# Sizing up side chains on a minibinder for a GCN5 family acetyltransferase

A lone tyrosine is the only aromatic residue in this binding site on a GCN5 family acetyltransferase from Vibrionaceae. It sits on a helical stretch that mixes nonpolar, polar and charged side chains, beside a loop carrying a lysine and an asparagine.

The target sequence is: MKSVMRLETPRLILRQLNENDATFVNALYNTEGFLTFVGDKNIRSDIDAAVYLRSTLLPMYKQPYMGLLAVEEKVTGKPVGICGLIKRDTLDDIDLGYGFFPEYQGNGFGKEAAEAMLDIARKTLAVSQVVAITHPTNSKSLKLLDNLGFQFQGQKADDPELVLLQLTF

The starting design, a 72-residue minibinder, is: MREYSEDGREFLEFLREYAARNPAYFDEQGRRFGEALRRGRAEGVRAVRRFFPDFTEEEAHAMLDVLLELAQ

Computed backbone of the complex, before any changes:
């Protein structure tokens, strides 16, 4: 890779994940929200997390500006969640993904990180729209997406337990 | 020899390096997938992908190839 994507916001650093983030990924993917909303990926150790990083998360970075970034809080230097743009084979549009430890929800970190990524989508990638996928009972995710200007589009065609939302620029 | 894409070869080499440093982990993968693999390659692939649902078929093959290499 010629360069590594890194973004700075008032309170956050967004950086690419690497294999040294295995403990963070293990912890995040085993929160109640991730198990319920994203699904159990059977990450049962830091080594399982390192394998998951290498198999699933890091390869996304091969496409410019794609992939889930670690979201670090500047004042502590601690990773508090993930946020990024995803190109899925099953969708025509770029998808906004995010997830945060429970103790870092409700303080605007999700909105701050997502706005930085949406600015990349709008200005750098010059796409006309971005989509998001969430569970219809995930009220915090739905509220964040509404605050970002996403509008409900319906059930996801290939997984009717999920809903699709869209932000048009 | 199984043909791997560039991404598959990178993952296979990662798993080989990891096995050298983490033999207990790969003992666990043998416990997870060994019975299915003994019944056949296709059953092994299904077992790996059931456990690691985001693995591609190629990544499942890479895991199984490392397990077979370690069994020798």
């Amino acid at each position: 890779m010629k360069s590594v994507m890194r973004l700075e916001t008032p309170r956050l650093i967004l950086r690419q994940l690497n294999e040294n983030d295995a403990t963070f990924v293990n912890a995040l993917y085993n929160t109640e929200g991730f198990l319920t909303f994203v699904g159990d990926k059977n990450i049962r150790s830091d080594i399982d997390a390192a394998v998951y990083l290498r198999s699933t998360l890091l390869p996304m970075y091969k496409q410019p500006y794609m992939g889930l970034l670690a979201v670090e809080e500047k004042v502590t230097g601690k990773p508090v969640g993930i946020c990024g743009l995803i190109k899925r084979d099953t969708l025509d549009d770029i998808d906004l993904g995010y997830g945060f430890f429970p103790e870092y929800q409700g303080n605007g970190f999700g909105k701050e990180a997502a706005e930085a990524m949406l600015d990349i989508a709008r200005k750098t990638l010059a796409v006309s729209q971005v989509v998001a996928i969430t569970h219809p009972t995930n009220s915090k995710s739905l509220k964040l997406l509404d605050n970002l200007g996403f509008q409900f589009q319906g059930q996801k065609a290939d997984d009717p337990e999920l809903v699709l939302l869209q932000l048009t620029f | 020899m199984r043909e791997y894409s560039e991404d598959g070869r990178e993952f296979l080499e990662f798993l080989r390096e990891y096995a050298a440093r983490n033999p207990a982990y790969f003992d666990e993968q043998g416990r997870r997938f060994g019975e299915a693999l003994r019944r056949g390659r296709a059953e092994g692939v299904r077992a790996v992908r059931r456990f690691f649902p985001d693995f591609t078929e190629e990544e499942a093959h890479a895991m199984l190839d490392v397990l077979l290499e370690l069994a020798q």

All structures and binding effects described here come from computer prediction, and none has been measured at the bench.

The binder's first helix lays Phe11, Phe14 and Tyr18 along the target's helical surface between Ile47 and Ser55, while its Asp7 and Glu10 pair with the target's Lys62. Further along the binder, the end of the third helix and the following loop reach from the target's Lys41 and Asn42 across to its tyrosine, Tyr52. Each mutant makes one substitution in the current lead, which at first is the starting design.

1. What does phenylalanine 55 to glutamate do in the loop after the binder's third helix? It is predicted to impair binding, so the starting design stays. Phe55 rests against the target's Val51 and Ser55, whereas the mutant cannot be placed on the target with confidence. A charged carboxylate is probably a poor replacement for a ring that covers a nonpolar valine.

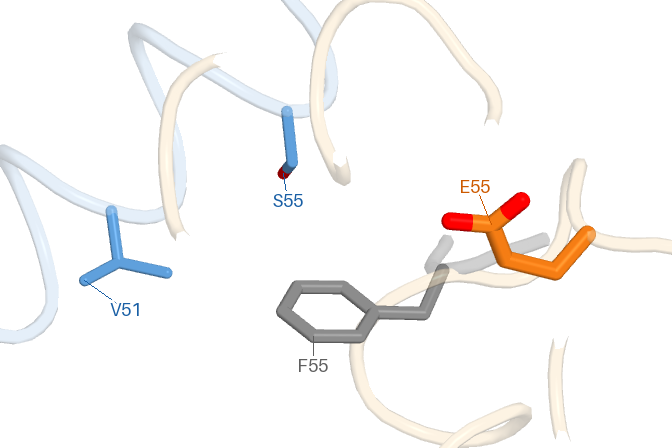
Phenylalanine 55 to glutamate, overlaid on the earlier pose, with the old side chain in gray, the new one in orange and the target's Val51 and Ser55 in blue. Each close-up shows one of several predicted models, with close polar atoms joined by dashes; the text goes by what most predictions agree on, which may be fewer bonds.

2. How does aspartate 54 to glutamate fare, one position earlier in that loop? The mutant ranks worse and is set aside. Asp54 forms a salt bridge with the target's Lys41 and a hydrogen bond with Tyr52, and it lies against both and Thr56. No reliable pose emerges with Glu54. Since the charge is unchanged, the extra methylene may carry the carboxylate past the spot where it can serve both partners.

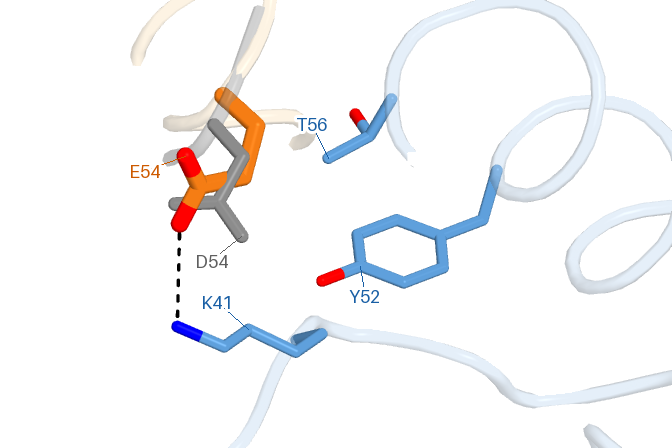
Aspartate 54 to glutamate, with the target's Lys41, Tyr52 and Thr56.

3. What happens with tyrosine 18 to arginine, in the first helix? It ranks worse than the current lead, which keeps its place. Tyr18 covers the target's Ile47 and Ala50, while the position of the arginine mutant is uncertain. Neither target side chain can pair with a charge, so arginine is likely a mismatch for this greasy patch.

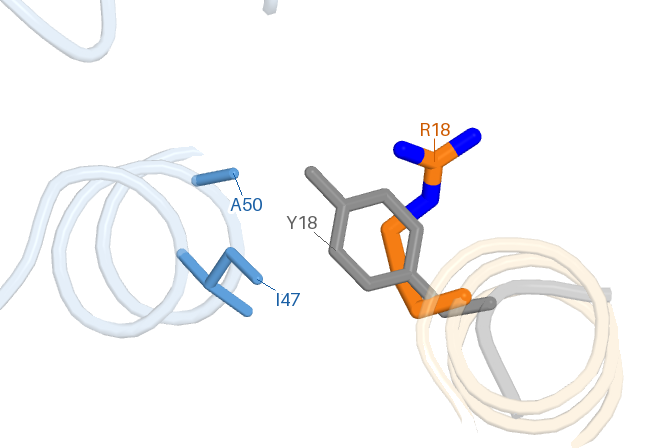
Tyrosine 18 to arginine, overlaid on the earlier pose, with the target's Ile47 and Ala50.

4. Where does aspartate 54 to serine land? This loop substitution is predicted to impair binding and is dropped. The modelled complex is too uncertain to show what replaces the aspartate's links to the target's Lys41 and Tyr52. Serine can make hydrogen bonds, but it is shorter and cannot form a salt bridge, which plausibly accounts for the result.

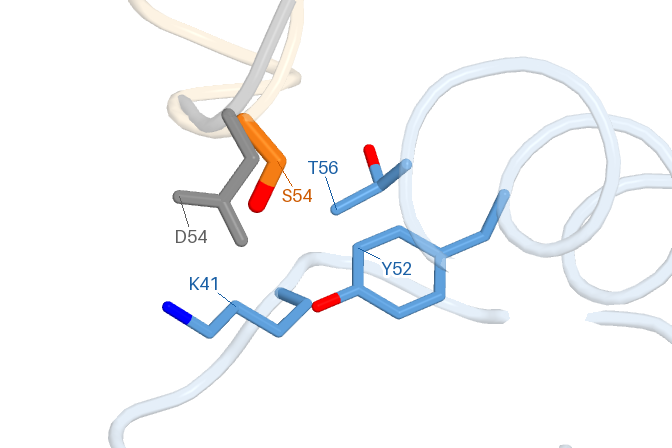
Aspartate 54 to serine, overlaid on the earlier pose, with the target's Lys41, Tyr52 and Thr56.

5. What about asparagine 22 to glutamate, in the loop after the first helix? The mutant ranks better and becomes the current lead. Glu22 leans on the target's Ile47 just as Asn22 does, and elsewhere the binder's Arg32 loses its salt bridge with the target's Asp48. These contacts do not explain the gain.

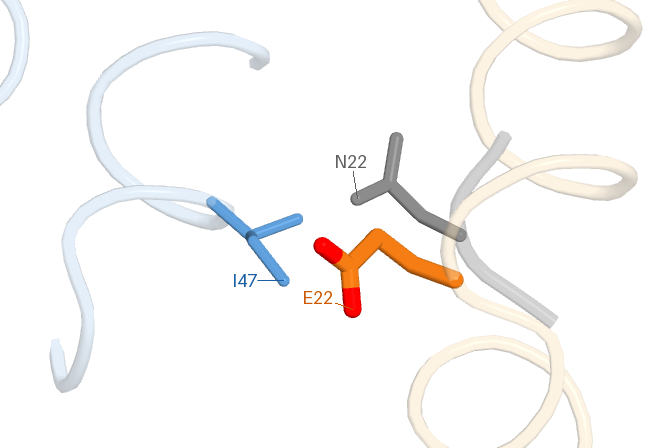
Asparagine 22 to glutamate, beside the target's Ile47.

6. How does the new lead respond to aspartate 54 to asparagine? It ranks far worse with this substitution, so Asp54 stays. The aspartate's contacts with the target's Lys41, Tyr52 and Thr56 give way to a complex with no dependable arrangement. Asparagine is nearly the same size but neutral. Taken with glutamate and serine, it suggests that this loop position needs both a negative charge and the reach of aspartate.

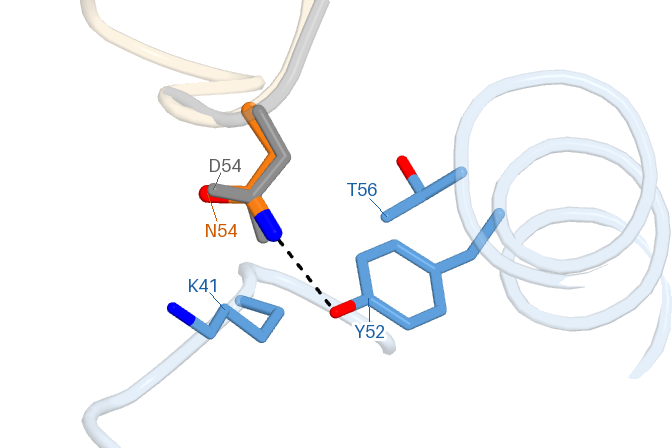
Aspartate 54 to asparagine, with the target's Lys41, Tyr52 and Thr56.

7. What comes of phenylalanine 55 to glutamine, next door? It is predicted to impair binding severely and is not kept. The ring that lies on the target's Val51 and Ser55 is gone, and the prediction cannot settle on a pose. Glutamine is neutral, so the trouble with glutamate here probably goes beyond charge to the loss of a broad nonpolar surface.

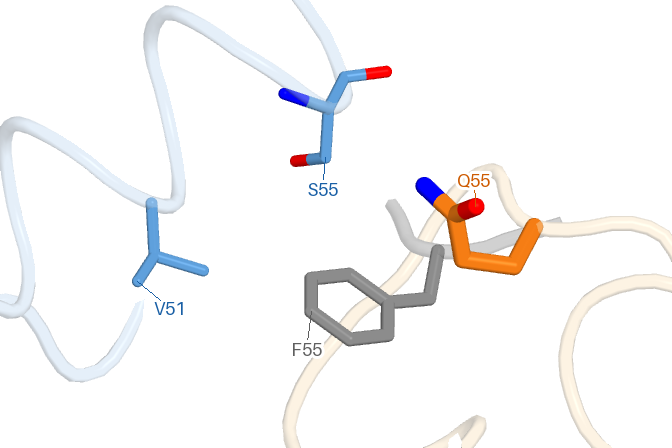
Phenylalanine 55 to glutamine, overlaid on the earlier pose, with the target's Val51 and Ser55.

8. How does phenylalanine 51 to aspartate play out in the third helix? The mutant ranks far worse, leaving the current lead unchanged. Phe51 presses against the target's Asn42 and also makes a backbone hydrogen bond with it, while Asp51 yields no trustworthy placement. Aspartate has the same backbone atoms, so the bulky side chain may be what holds this segment in position.

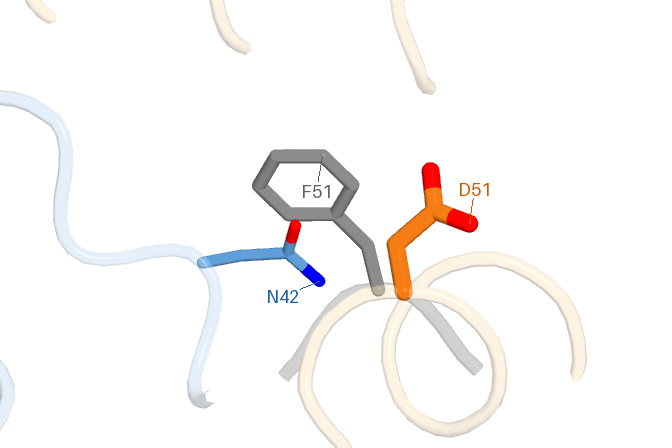
Phenylalanine 51 to aspartate, overlaid on the earlier pose, with the target's Asn42.

9. What is the effect of glutamate 59 to asparagine, in the fourth helix? It is predicted to improve binding greatly, and Asn59 joins Glu22 in the current lead. Glu59 sits against the target's Ser55, which the shorter Asn59 only grazes. Elsewhere, the binder's Glu6 gains a salt bridge with the target's Lys62, and its Phe14 picks up contact with the target's Glu19. Removing a long, charged side chain from a spot with no charged partner may let the binder seat more comfortably.

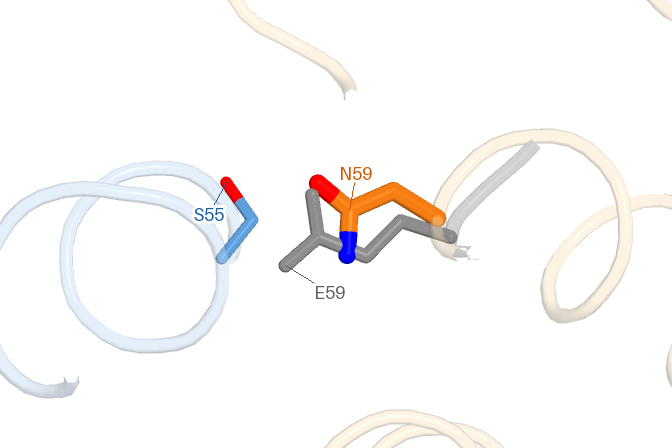
Glutamate 59 to asparagine, near the target's Ser55.

10. Back in the loop, how does phenylalanine 55 to leucine compare? It ranks far worse and is discarded. Where Phe55 covers the target's Val51 and Ser55, Leu55 loses the valine and hardly reaches the serine. Being nonpolar is apparently not enough here, and the length and flat face of the ring seem to matter too.

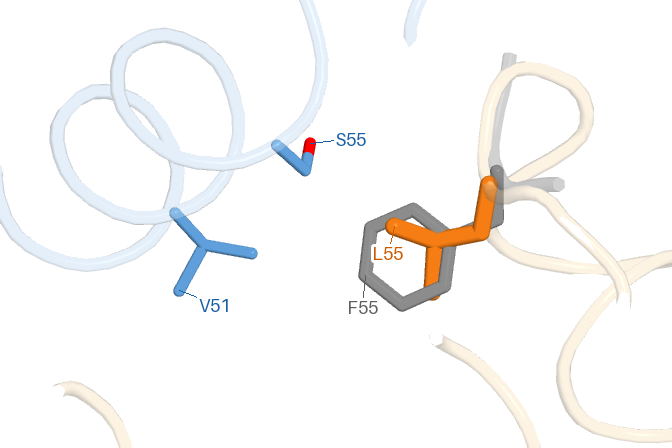
Phenylalanine 55 to leucine, with the target's Val51 and Ser55.

11. What does phenylalanine 55 to glutamine do now that Asn59 is present? Again the mutant ranks far worse, and Phe55 remains. This time Gln55 is modelled with a hydrogen bond to the target's Ser55, but the ring's packing against Val51 and Ser55 disappears, as does the salt bridge from the binder's Glu6 to the target's Lys62. The new hydrogen bond seems too little to repay those losses.

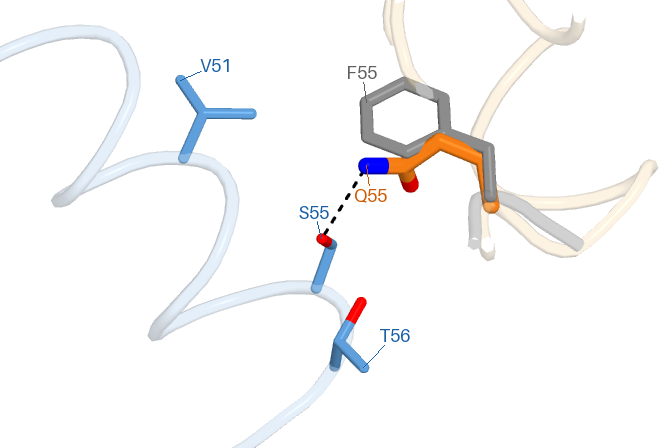
Phenylalanine 55 to glutamine, with the target's Val51, Ser55 and Thr56.

12. Where does phenylalanine 51 to tyrosine leave the design? It ranks about the same, so the current lead keeps Phe51 in its third helix. Tyr51 preserves both the packing and the backbone hydrogen bond with the target's Asn42. The added hydroxyl finds no new partner on the target, suggesting that the ring does the work.

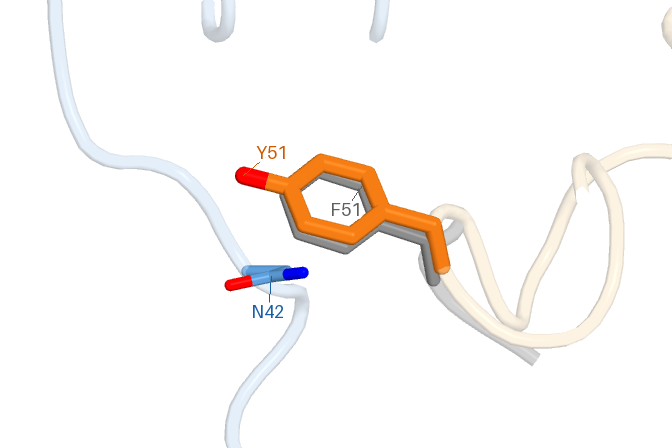
Phenylalanine 51 to tyrosine, beside the target's Asn42.

13. What follows from tyrosine 18 to leucine, in the first helix? This substitution is predicted to improve binding and is carried forward. Leu18 stays against the target's Ile47 but gives up the tyrosine's contact with Ala50, and the binder's Phe14 leaves the target's Glu19. Lost contacts alone do not account for a gain. One reading, which also fits arginine, is that a compact, wholly nonpolar side chain suits the isoleucine best.

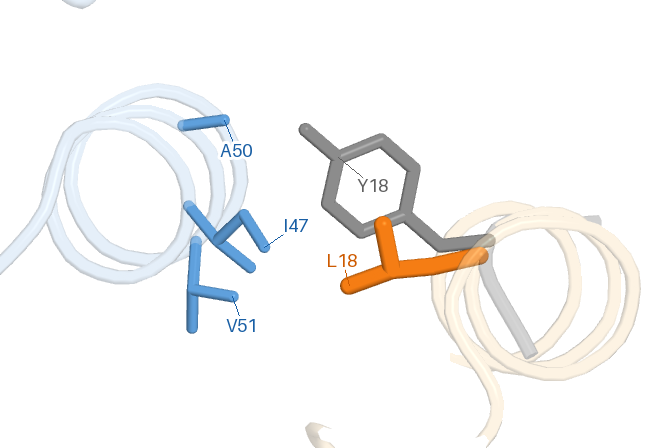
Tyrosine 18 to leucine, with the target's Ile47, Ala50 and Val51.

14. How does proline 53 to glutamine turn out, in the loop after the third helix? Against the current lead it ranks far worse, so the proline stays. Pro53 nestles against the target's Lys41, whereas the mutant's docking is left in doubt. Proline restricts the backbone, and replacing it may loosen the loop that presents the binder's Asp54 and Phe55.

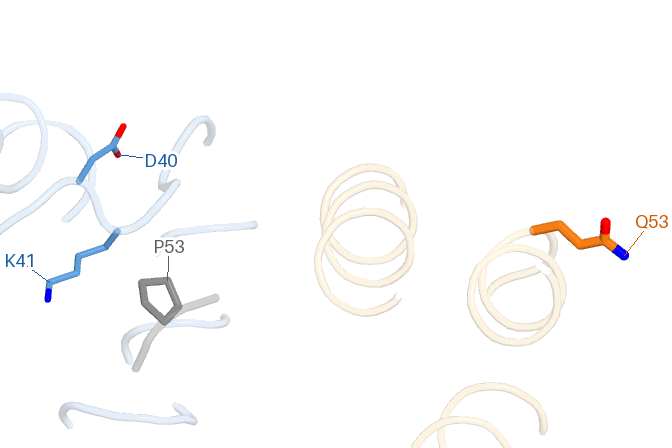
Proline 53 to glutamine, overlaid on the earlier pose, with the target's Asp40 and Lys41.

15. What does phenylalanine 51 to tryptophan bring to the third helix? The ranking is essentially unchanged, and Phe51 is retained. Like phenylalanine, Trp51 lies against the target's Asn42 and makes the backbone hydrogen bond. The position appears to have room for a larger aromatic ring without rewarding it.

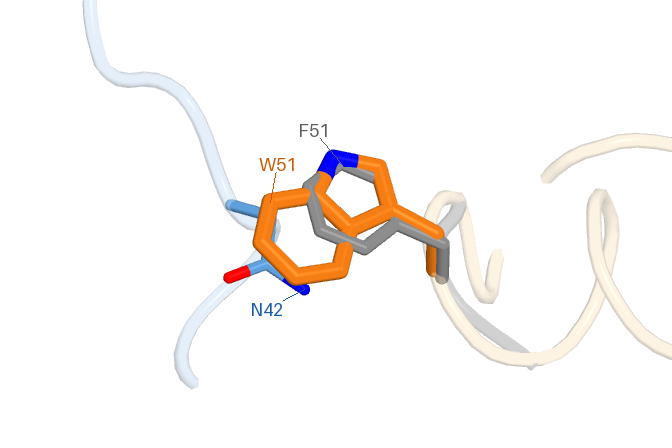
Phenylalanine 51 to tryptophan, beside the target's Asn42.

16. How does phenylalanine 14 to isoleucine do in the first helix? It is predicted to impair binding, and the current lead stands. Phe14 spans the target's Ala50, Val51 and Arg54, but Ile14 reaches only Arg54. Isoleucine branches close to the backbone and is probably too short to cover the same nonpolar surface.

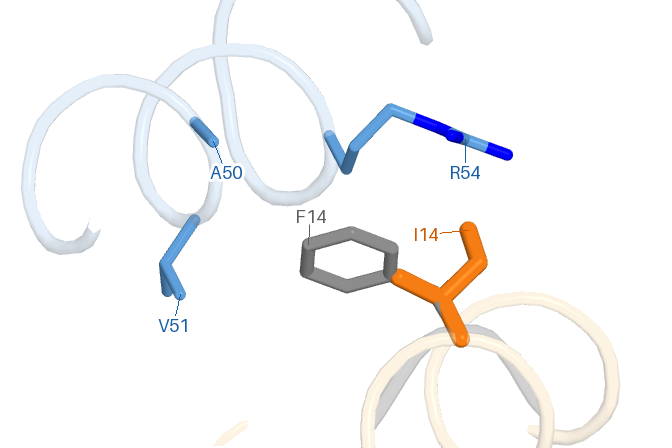
Phenylalanine 14 to isoleucine, with the target's Ala50, Val51 and Arg54.

The best design overall is mutant 13, which combines asparagine 22 to glutamate, glutamate 59 to asparagine and tyrosine 18 to leucine. It ranks far better than the starting design, and its interface is predicted with confidence.

Its sequence is: MREYSEDGREFLEFLRELAAREPAYFDEQGRRFGEALRRGRAEGVRAVRRFFPDFTEENAHAMLDVLLELAQ

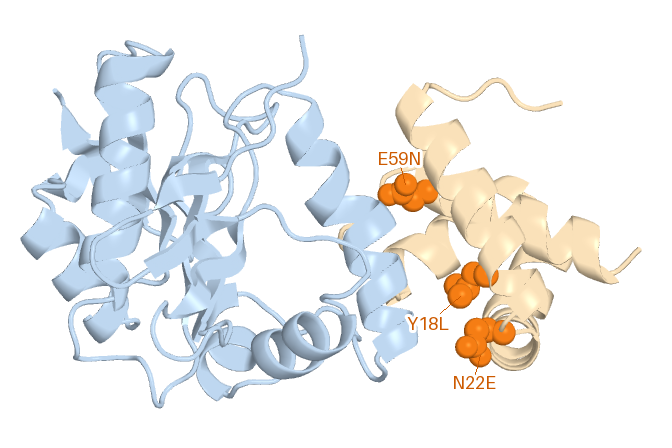
The final complex, with the target in pale blue, the binder in pale orange and the side chains that differ from the start as orange spheres.

The predictions favor a binder that covers the target's Val51 and its neighbours with aromatic rings. The binder's Phe11, Phe14 and Phe55 do this, and smaller nonpolar side chains at positions 14 and 55 rank worse. Over the target's Ile47 the preference differs, with leucine at binder position 18 ahead of tyrosine. Nearby, glutamate is favored over asparagine at position 22, for reasons that remain unclear.

Around the target's Lys41, Asn42 and Tyr52, the predictions favor proline at binder position 53, the short, negative aspartate at 54, and an aromatic ring at 51, where phenylalanine, tyrosine and tryptophan serve about equally. The modelled interface also pairs the binder's Asp7 and Glu10 with the target's Lys62, and its Tyr25 with the target's Asp48, though these binder residues, like Phe11, are untested by substitution.

Beside the target's Ser55, the predictions prefer a short, neutral asparagine to glutamate at binder position 59. They argue against arginine at 18, aspartate at 51, trading away the proline at 53, changing the length or charge at 54, and giving up the ring at 14 or 55.